# Substitutions in a minibinder against a Bacteroidota sigma-70

The surface covered by this 63-residue minibinder lay mainly on the C-terminal half of its target, RNA polymerase subunit sigma-70 from Bacteroidota. It consisted of nonpolar patches on several helices, bordered by charged side chains, a short loop and the end of the chain. Every structure and outcome below reflects a computer prediction of the interface, and none was measured in an experiment.

Target sequence: MLLTEPEIIKKAAAGDRSAFRMLVETHQRFVYTVAFRVLNNTNDAEDATQETFIRLWKNLPRYKAEIKLSTWLYRIVTNICLDLLKSAHYKRNRMTLDIVKQTNEIHARSADGIMQLHDLTKAVEEAAAQLPHVQKIIFVLRDLQGLSPEEVSSVLETSEKKIKSNLYHARIAIGKYLKQHYQVQNLTEL

Starting binder: MKFDVDEIFKKFIEDFEKNKMDPDEAFEKIEKILKELRKILDPEDYQKLAAKFSIVGLLKLSK

In silico complex, binder last:
Amino acid sequence: MLLTEPEIIKKAAAGDRSAFRMLVETHQRFVYTVAFRVLNNTNDAEDATQETFIRLWKNLPRYKAEIKLSTWLYRIVTNICLDLLKSAHYKRNRMTLDIVKQTNEIHARSADGIMQLHDLTKAVEEAAAQLPHVQKIIFVLRDLQGLSPEEVSSVLETSEKKIKSNLYHARIAIGKYLKQHYQVQNLTEL
Amino acid sequence: MKFDVDEIFKKFIEDFEKNKMDPDEAFEKIEKILKELRKILDPEDYQKLAAKFSIVGLLKLSK
């Protein structure tokens, strides 16, 4: 008989490691996706994913069922990513420009002006990497992960007004980047 | 049985290109569509489609 997710969470909160492993297997893909979209680095995203589940394990006994587990996971991974971006800011300022430049040149030279959705998604992710950290996280959660303003407000513990303002600026900046570096002739080609 | 995410997206693009919208109208319409699709799609399909719709809105801003 299959356990429901609430039942799995209760067993994991009580120390059941097999139940916790099931939670990791179910959720690790989306946690990694969020981390990678924010950090733009495979190793950092893997480390953030592992740290997210370590923190989940430690805090799971305090889990309240009225809050979705995914909301908790979004909170944990975004906080870890923010901390890494602050620390990595010193290191990336010394090393980042060459990597970003190489990526932009590859996409800017997509041959006949016909872009695949995969290439365009990567171009959007490149553009988002240029954003202030909070704007990037809001954009990732709202536009790439599809969370509602209310959900992002709960995840980041900030007002919907601040989310709307940051998202507006992020979208403008990303649109400007796409205009400067890419040309899409027909939306139906996506 | 299964919703065809690609067909839903394609139909949206056709309707979207027929209408002349400014970027703010585009994102407002996208948000309304996603609210309804979220009720009927599983989370993984919803996230993929939400990203696709957002990219379309961003391309509208780029023009």
């Amino acid at each position: 008989m299959l356990l429901t997710e609430p039942e799995i969470i209760k067993k994991a909160a009580a120390g059941d490691r097999s139940a916790f492993r099931m939670l990791v297997e179910t959720h690790q893909r989306f946690v990694y996706t969020v981390a990678f979209r924010v950090l733009n680095n495979t190793n950092d995203a893997e480390d953030a994913t592992q740290e997210t589940f370590i923190r989940l394990w430690k805090n799971l006994p305090r889990y309240k069922a009225e809050i979705k587990l995914s909301t908790w996971l979004y909170r944990i991974v975004t906080n870890i990513c923010l901390d890494l971006l602050k620390s990595a800011h010193y290191k990336r300022n010394r090393m980042t420009l060459d990597i970003v430049k190489q990526t932009n040149e590859i996409h800017a030279r997509s041959a006949d002006g016909i872009m695949q959705l995969h290439d365009l998604t990567k171009a959007v992710e490149e553009a988002a990497a240029q954003l202030p950290h909070v704007q990037k996280i809001i954009f990732v959660l709202r536009d790439l992960q599809g969370l509602s303003p209310e959900e992002v407000s709960s995840v980041l513990e900030t007002s919907e007004k601040k989310i709307k303002s940051n998202l507006y600026h992020a979208r403008i900046a990303i649109g400007k980047y796409l205009k400067q570096h890419y040309q899409v002739q027909n939306l139906t080609e996506l | 049985m299964k919703f065809d995410v690609d067909e839903i997206f394609k139909k949206f693009i056709e309707d979207f290109e027929k209408n002349k919208m400014d970027p703010d109208e585009a994102f407002e319409k996208i948000e309304k569509i996603l609210k309804e699709l979220r009720k009927i799609l599983d989370p993984e399909d919803y996230q993929k489609l939400a990203a696709k719709f957002s990219i379309v809105g961003l391309l509208k801003l780029s023009k």

The binder's third helix made most of the starting contacts, running from the target's G146 loop past D143 and L120 to G175. Helix 1 lay against the target's tail at L187, T188 and L190, while helix 2 reached R171 and E151. Each mutant was built on the current lead, initially the starting binder, and compared with it. All substitutions were in the binder.

## L61V and S62A

Near the end of helix 3, L61 rested against the target's R171, and S62 against G175, L178 and K179. Predicted binding improved with valine and alanine in their places. V61 now met I172 and G175, while A62 kept G175 and K179. Compact nonpolar groups may suit the flat spot that a glycine leaves on a helix, though neither substitution was tested alone. This mutant became the current lead.

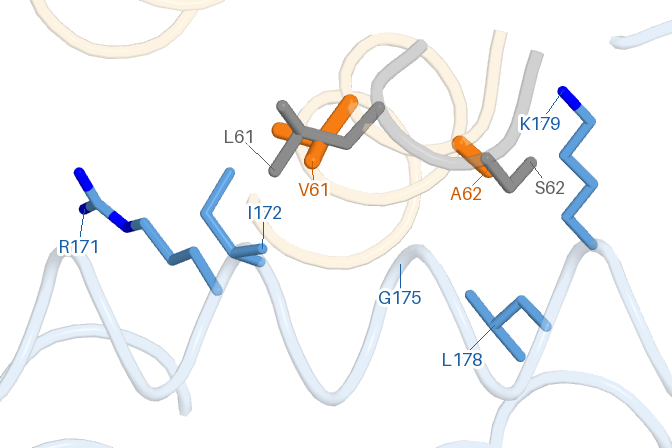
L61V and S62A near target R171, I172, G175 and K179, with old side chains in gray, new ones in orange and target residues in blue. The close-ups each come from a single predicted structure, whose polar contacts are dashed; the description keeps to bonds found in a majority of the models.

## Y46Q and L58N

Binder Y46 touched the target's G146 and hydrogen-bonded to its backbone, while L58 sat among V124, F139, R171 and I174. The predicted effect of the pair was strongly negative, and it was dropped. The binder could no longer be placed reliably, so its new contacts were unknown. A polar asparagine in the largely hydrophobic site of L58 was a plausible cause, although losing the tyrosine may have contributed.

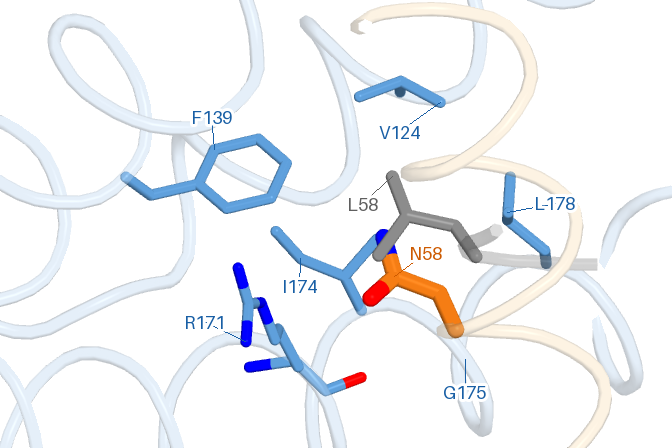
L58N with target V124, F139, R171 and I174.

## F16M, S54H and I55Y

F16 had no consistent contact with the target. S54 lay against target D143 and hydrogen-bonded to its backbone, and I55 touched L120 and T121. Together the substitutions were expected to hurt. M16 only grazed L187, H54 kept the backbone bond, and Y55 reached M115, L120, L178 and L190. The binder moved, losing the salt bridge from its R38 to target E151, perhaps because two adjacent rings needed more room. The lead stayed as it was.

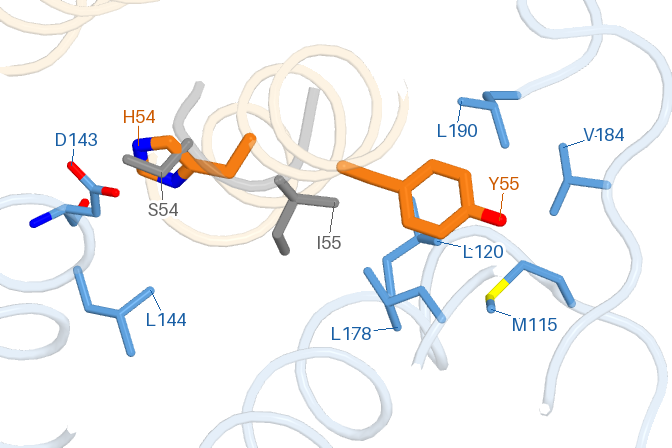
S54H and I55Y with target M115, L120, D143, L178 and L190.

## Q47R and L59V

In the current lead, Q47 touched the target's Q145, and L59 spanned L120, V184 and L187. Predicted binding fell sharply, and the mutant was set aside. R47 still met Q145, but V59 retained only L120, and binder I13 also lost L187. Valine was probably too short to reach the target's tail, though the arginine's share was not isolated.

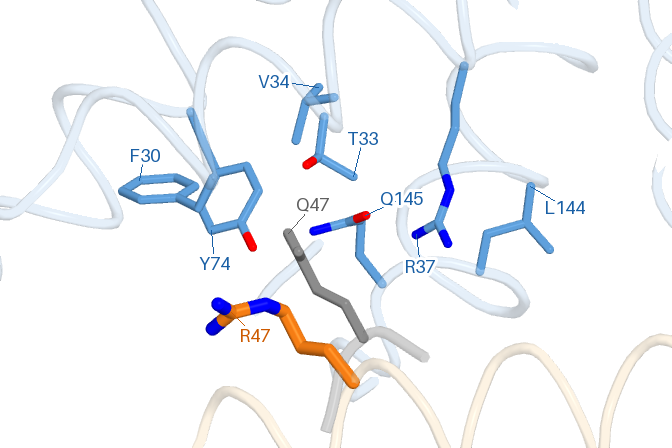
Q47R with target F30, R37, Y74 and Q145.

## S54D and A62S

This mutant replaced S54, the hydrogen-bond partner of the target's D143 backbone, and A62, which lay against G175 and K179. It was expected to hurt badly and was discarded. S62 added contact with K176 and a hydrogen bond to K179, but D54 was left at the fringe of D143, and the binder shifted. Repulsion between the two aspartates was a likely contributor.

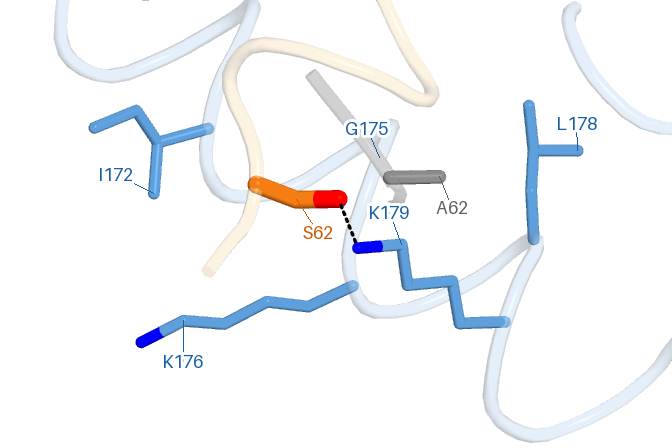
A62S with target G175, K176 and K179.

## L58M

Methionine was tried alone in place of L58, which contacted the target's V124, F139, R171 and I174. The predicted effect was large and negative. M58 kept the other partners but lost V124, and the binder's A51 and I55 lost L144 and T121, respectively. Since methionine is also hydrophobic, the site appeared to depend on leucine's branched shape. L58 was retained.

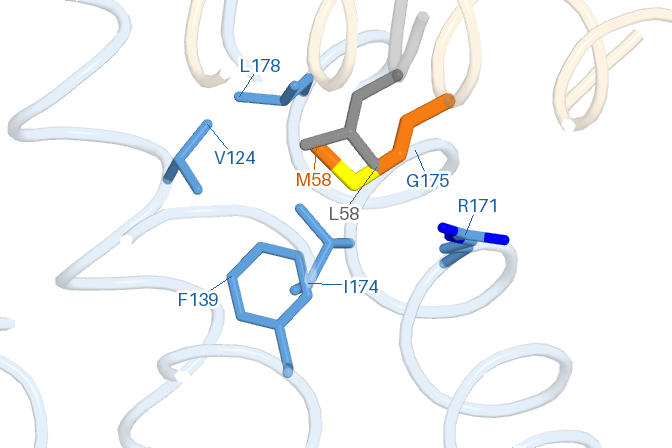
L58M with target V124, F139, R171 and I174.

## I55V

I55, in contact with the target's L120 and T121, was shortened by one carbon. Predicted binding was greatly reduced, so the lead kept its isoleucine. V55 met different partners, L178, L187 and L190, and the binder lost its contact with L144 and its hydrogen bond to G146. In this sequence, the extra carbon seemed to help hold helix 3 in position.

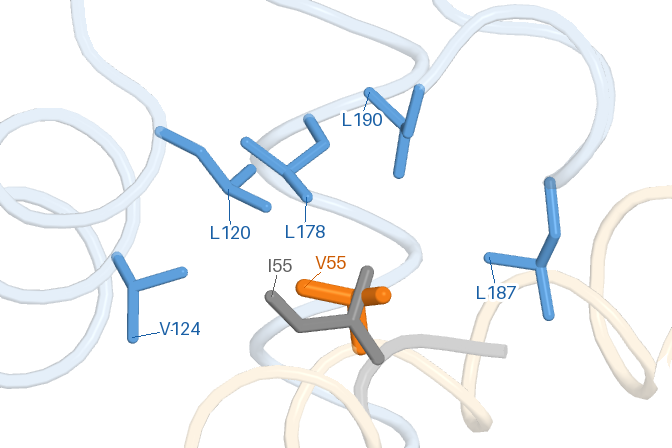
I55V with target L120, L178, L187 and L190, the old binder superimposed on the new pose.

## I55P

Proline next replaced the same isoleucine beside target L120 and T121. This was expected to hurt severely, and no dependable binding arrangement emerged. Proline lacks the backbone NH needed for helical hydrogen bonding, so it probably distorted the binder's main contact helix. It was not kept.

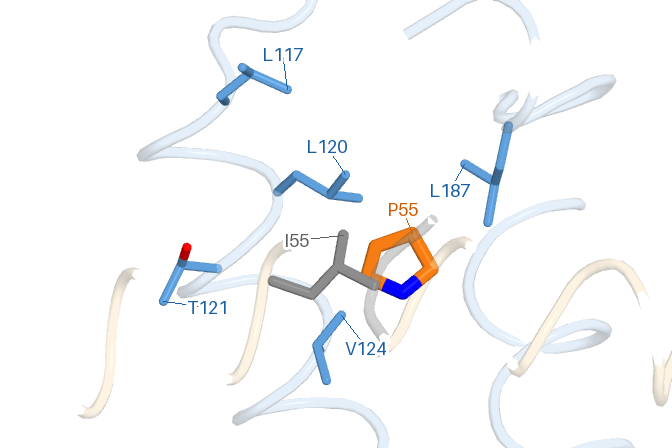
I55P with target L117, L120, T121 and V124.

## R38L, A51Y and A62I

R38 in helix 2 formed a salt bridge with the target's E151, A51 touched L144, and A62 faced G175 and K179. The three substitutions reduced predicted binding substantially and were abandoned. L38 met G146, and I62 moved to Q185. Y51 contacted T121, V124 and L144 and hydrogen-bonded to E125, but the binder as a whole was displaced. The lost charge pair and the bulk added at two small positions could each have been responsible.

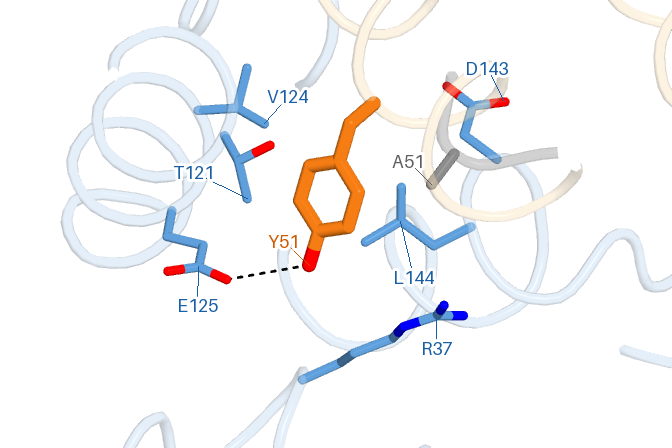
A51Y with target T121, V124, E125 and L144.

## I13V and V61L

I13 in helix 1 rested on the target's L187 and T188, and V61 on I172 and G175. The predicted effect of exchanging both was negative. V13 held only L187, while L61 returned to R171 and gave up the valine's partners. This was consistent with a preference for valine at 61, but reduced coverage of the tail could also explain it. Neither substitution was carried forward.

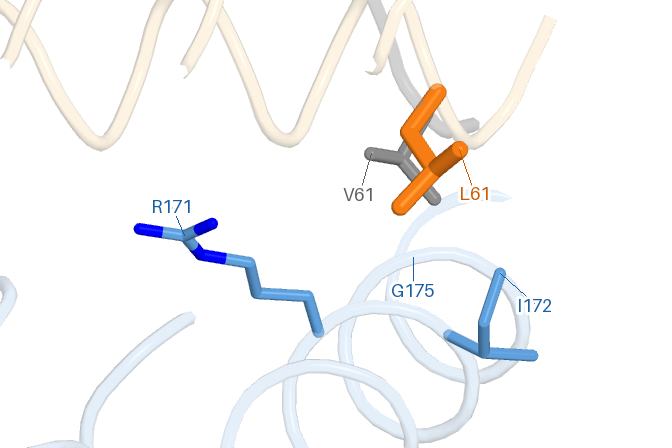
V61L with target R171, I172 and G175.

## P23G, S54A and I55V

P23 in helix 2 made no lasting target contact, S54 hydrogen-bonded to the backbone of target D143, and I55 touched L120 and T121. The combination was expected to help, and it became the current lead. G23 remained off the interface, and A54 lay against D143 without the hydrogen bond. V55 this time stayed with L120 and T121 and added L117, while binder E17 gained T188. Because valine alone had been unfavorable, one or both accompanying substitutions apparently compensated, perhaps through alanine's tendency to stabilize helices.

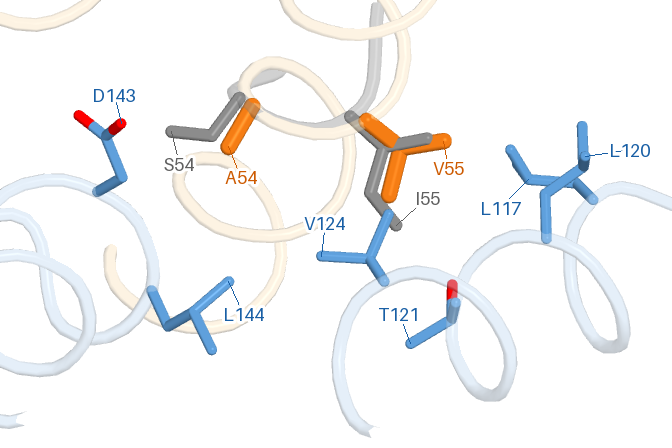
S54A and I55V with target L117, L120, T121 and D143.

## V55I

V55, now against the target's L117, L120 and T121, was changed back to isoleucine. Predicted binding improved, making this the current lead. I55 had the same partners, so the contacts did not explain the gain, though it may have filled the space more fully. Isoleucine was thus favored over valine in both backgrounds, suggesting that the previous gain came from P23G, S54A or both.

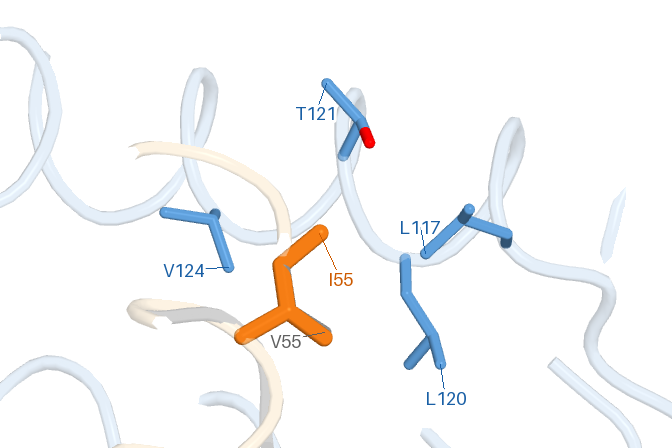
V55I with target L117, L120, T121 and V124.

## E44D

E44, early in helix 3, formed a salt bridge with the target's R29. With the shorter aspartate, predicted binding was essentially unchanged. D44 had no regular partner, which suggested that this peripheral charge pair contributed little. The lead kept E44.

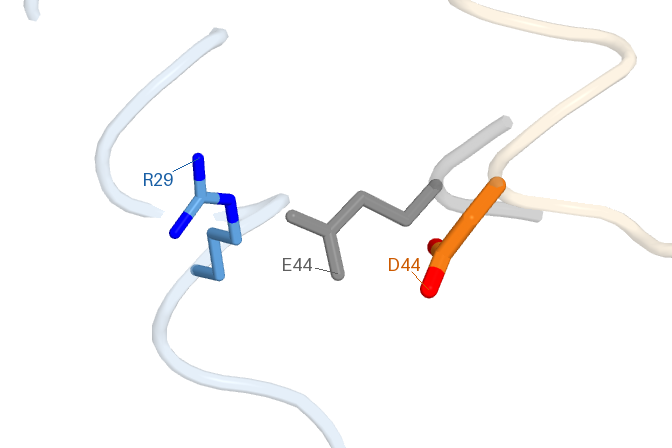
E44D with target R29.

## F27Y and A50L

F27 in helix 2 contacted the target's D143 and R171, whereas A50 only skimmed the stretch from D143 to G146. The predicted effect was strongly negative, and both substitutions were dropped. Y27 kept R171 but lost D143, and L50 pressed against Q145 and G146. Helix 1 also changed its hold on the tail, with E17 losing L187. Either the added hydroxyl or the larger leucine may have crowded the interface.

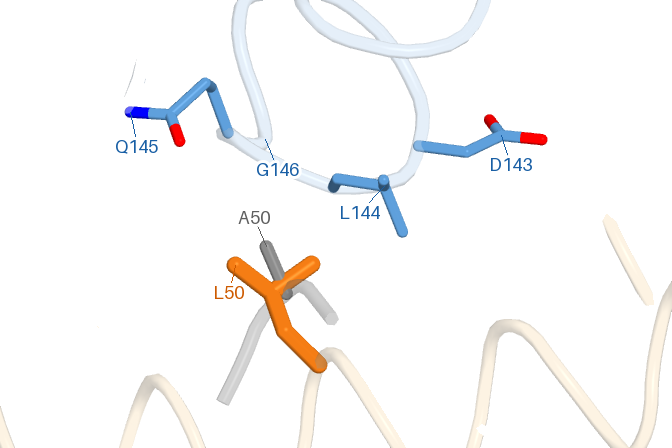
A50L with target D143, L144, Q145 and G146.

## Y46H and Q47R

Y46 touched the target's G146 and hydrogen-bonded to its backbone, and Q47 now contacted F30, T33 and Q145. Replacing both was expected to help, and the mutant became the current lead. H46 stayed against G146 without the hydrogen bond, R47 met F30 and Q145, and binder A51 regained L144. The pair may have let helix 3 settle better, but credit could not be divided. The tolerance of arginine here made L59V the likelier problem in the earlier Q47R mutant.

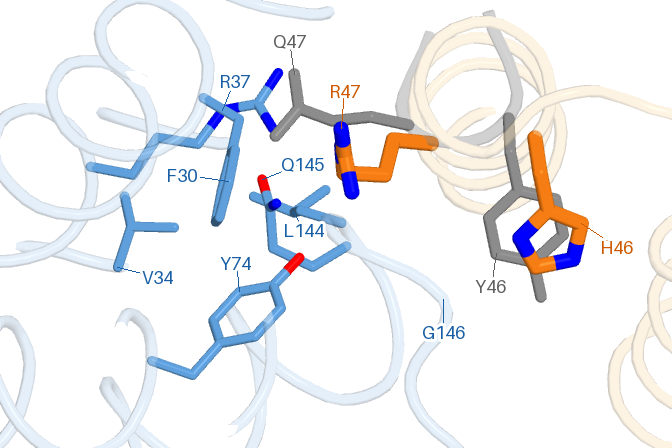
Y46H and Q47R with target F30, L144, Q145 and G146.

## D42K and A51S

D42, in the loop before helix 3, had no persistent target partner, while A51 touched the target's L144. The substitutions left predicted binding about the same and were not adopted. K42 likewise found no partner, and S51 made only glancing contact with R37, D143 and L144. A charge reversal away from the interface and another small residue at 51 appeared to be tolerated together.

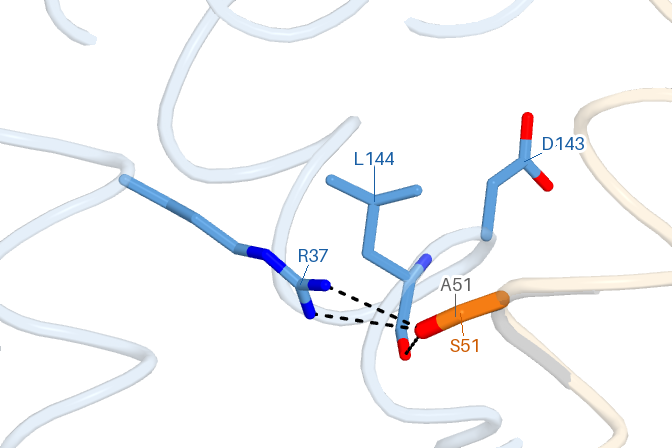
A51S with target R37, D143 and L144.

## D24S, V56A and K60T

D24 lightly brushed the target's Y168, V56 rested on L187, and K60 was marginally in contact with L187. Predicted binding was much reduced, leaving the lead in place. S24 had no stable contact, and A56 and T60 only skimmed the tail. Binder I13 also lost L190, and E17 lost T188. Thinner nonpolar cover at 56 was a plausible cause, although it was not tested separately.

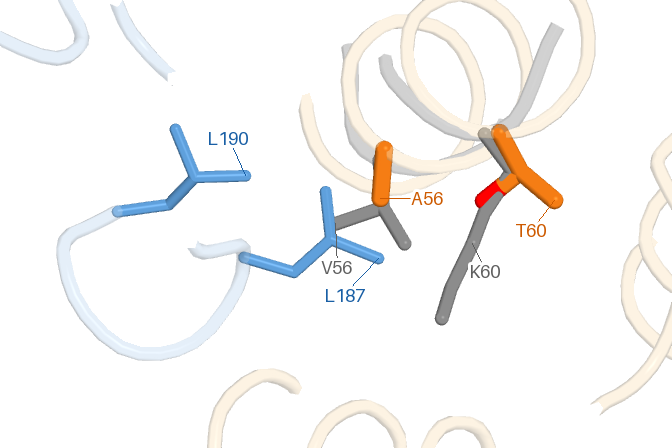
V56A and K60T with target L187 and L190.

## L59Q and V61A

L59 bridged the target's L120 and L187, and V61 lay against I172 and G175. These substitutions were expected to hurt considerably and were not kept. Q59 touched L187 and hydrogen-bonded to the T188 backbone but lost L120, and A61 no longer reliably reached the target. The binder shifted, and its I13 came away from L187 and L190. One new hydrogen bond apparently could not replace the lost hydrophobic contact.

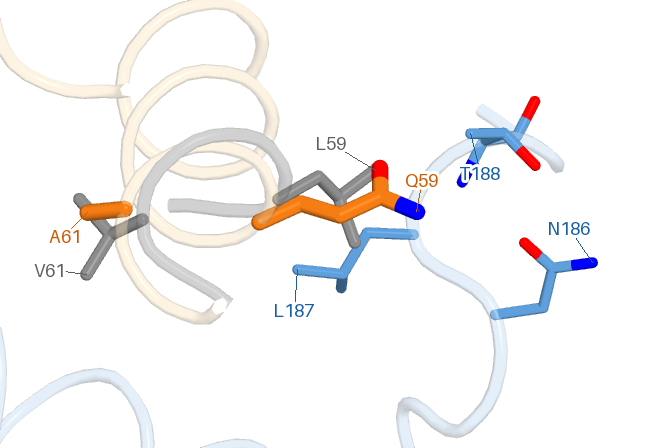
L59Q and V61A with target N186, L187 and T188, the old binder superimposed on the new pose.

## The final design and the target's preferences

The best design was the Y46H and Q47R mutant, which also carried P23G, S54A, L61V and S62A. Its predicted binding was greatly improved over the start, and its interface was modelled with confidence.

Final binder: MKFDVDEIFKKFIEDFEKNKMDGDEAFEKIEKILKELRKILDPEDHRKLAAKFAIVGLLKVAK

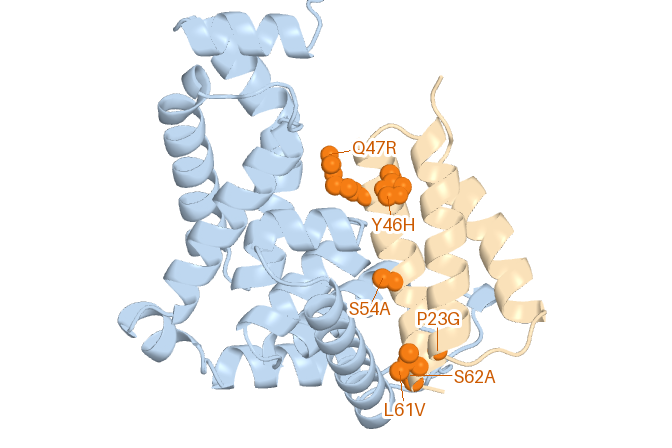
The whole final complex, with the target in pale blue, the binder in pale orange and side chains that differ from the start as orange spheres.

The predictions favored branched hydrophobic residues at the center of helix 3. Single substitutions gave the clearest evidence, supporting binder L58 against the target's V124, F139, R171 and I174, and I55 against L117 and L120. Combined substitutions suggested keeping L59, V56 and I13 to cover the target's tail around L187.

Around this core, the predictions favored small binder residues: A54 against D143, A51 against L144 and probably A50 beside them, with V61 and A62 over G175. At the edge, they favored the H46 and R47 pair by the target's G146, Q145 and F30. The salt bridge from binder R38 to E151 persisted but was never tested alone, whereas the one from E44 and the hydrogen bonds from positions 46 and 54 appeared dispensable.

The predictions argued against proline within helix 3, shortened or polar residues in the hydrophobic core, and even methionine at 58. With less certainty, they also disfavored an acid facing the target's D143 and bulky side chains at binder positions 50, 51, 54 and 62.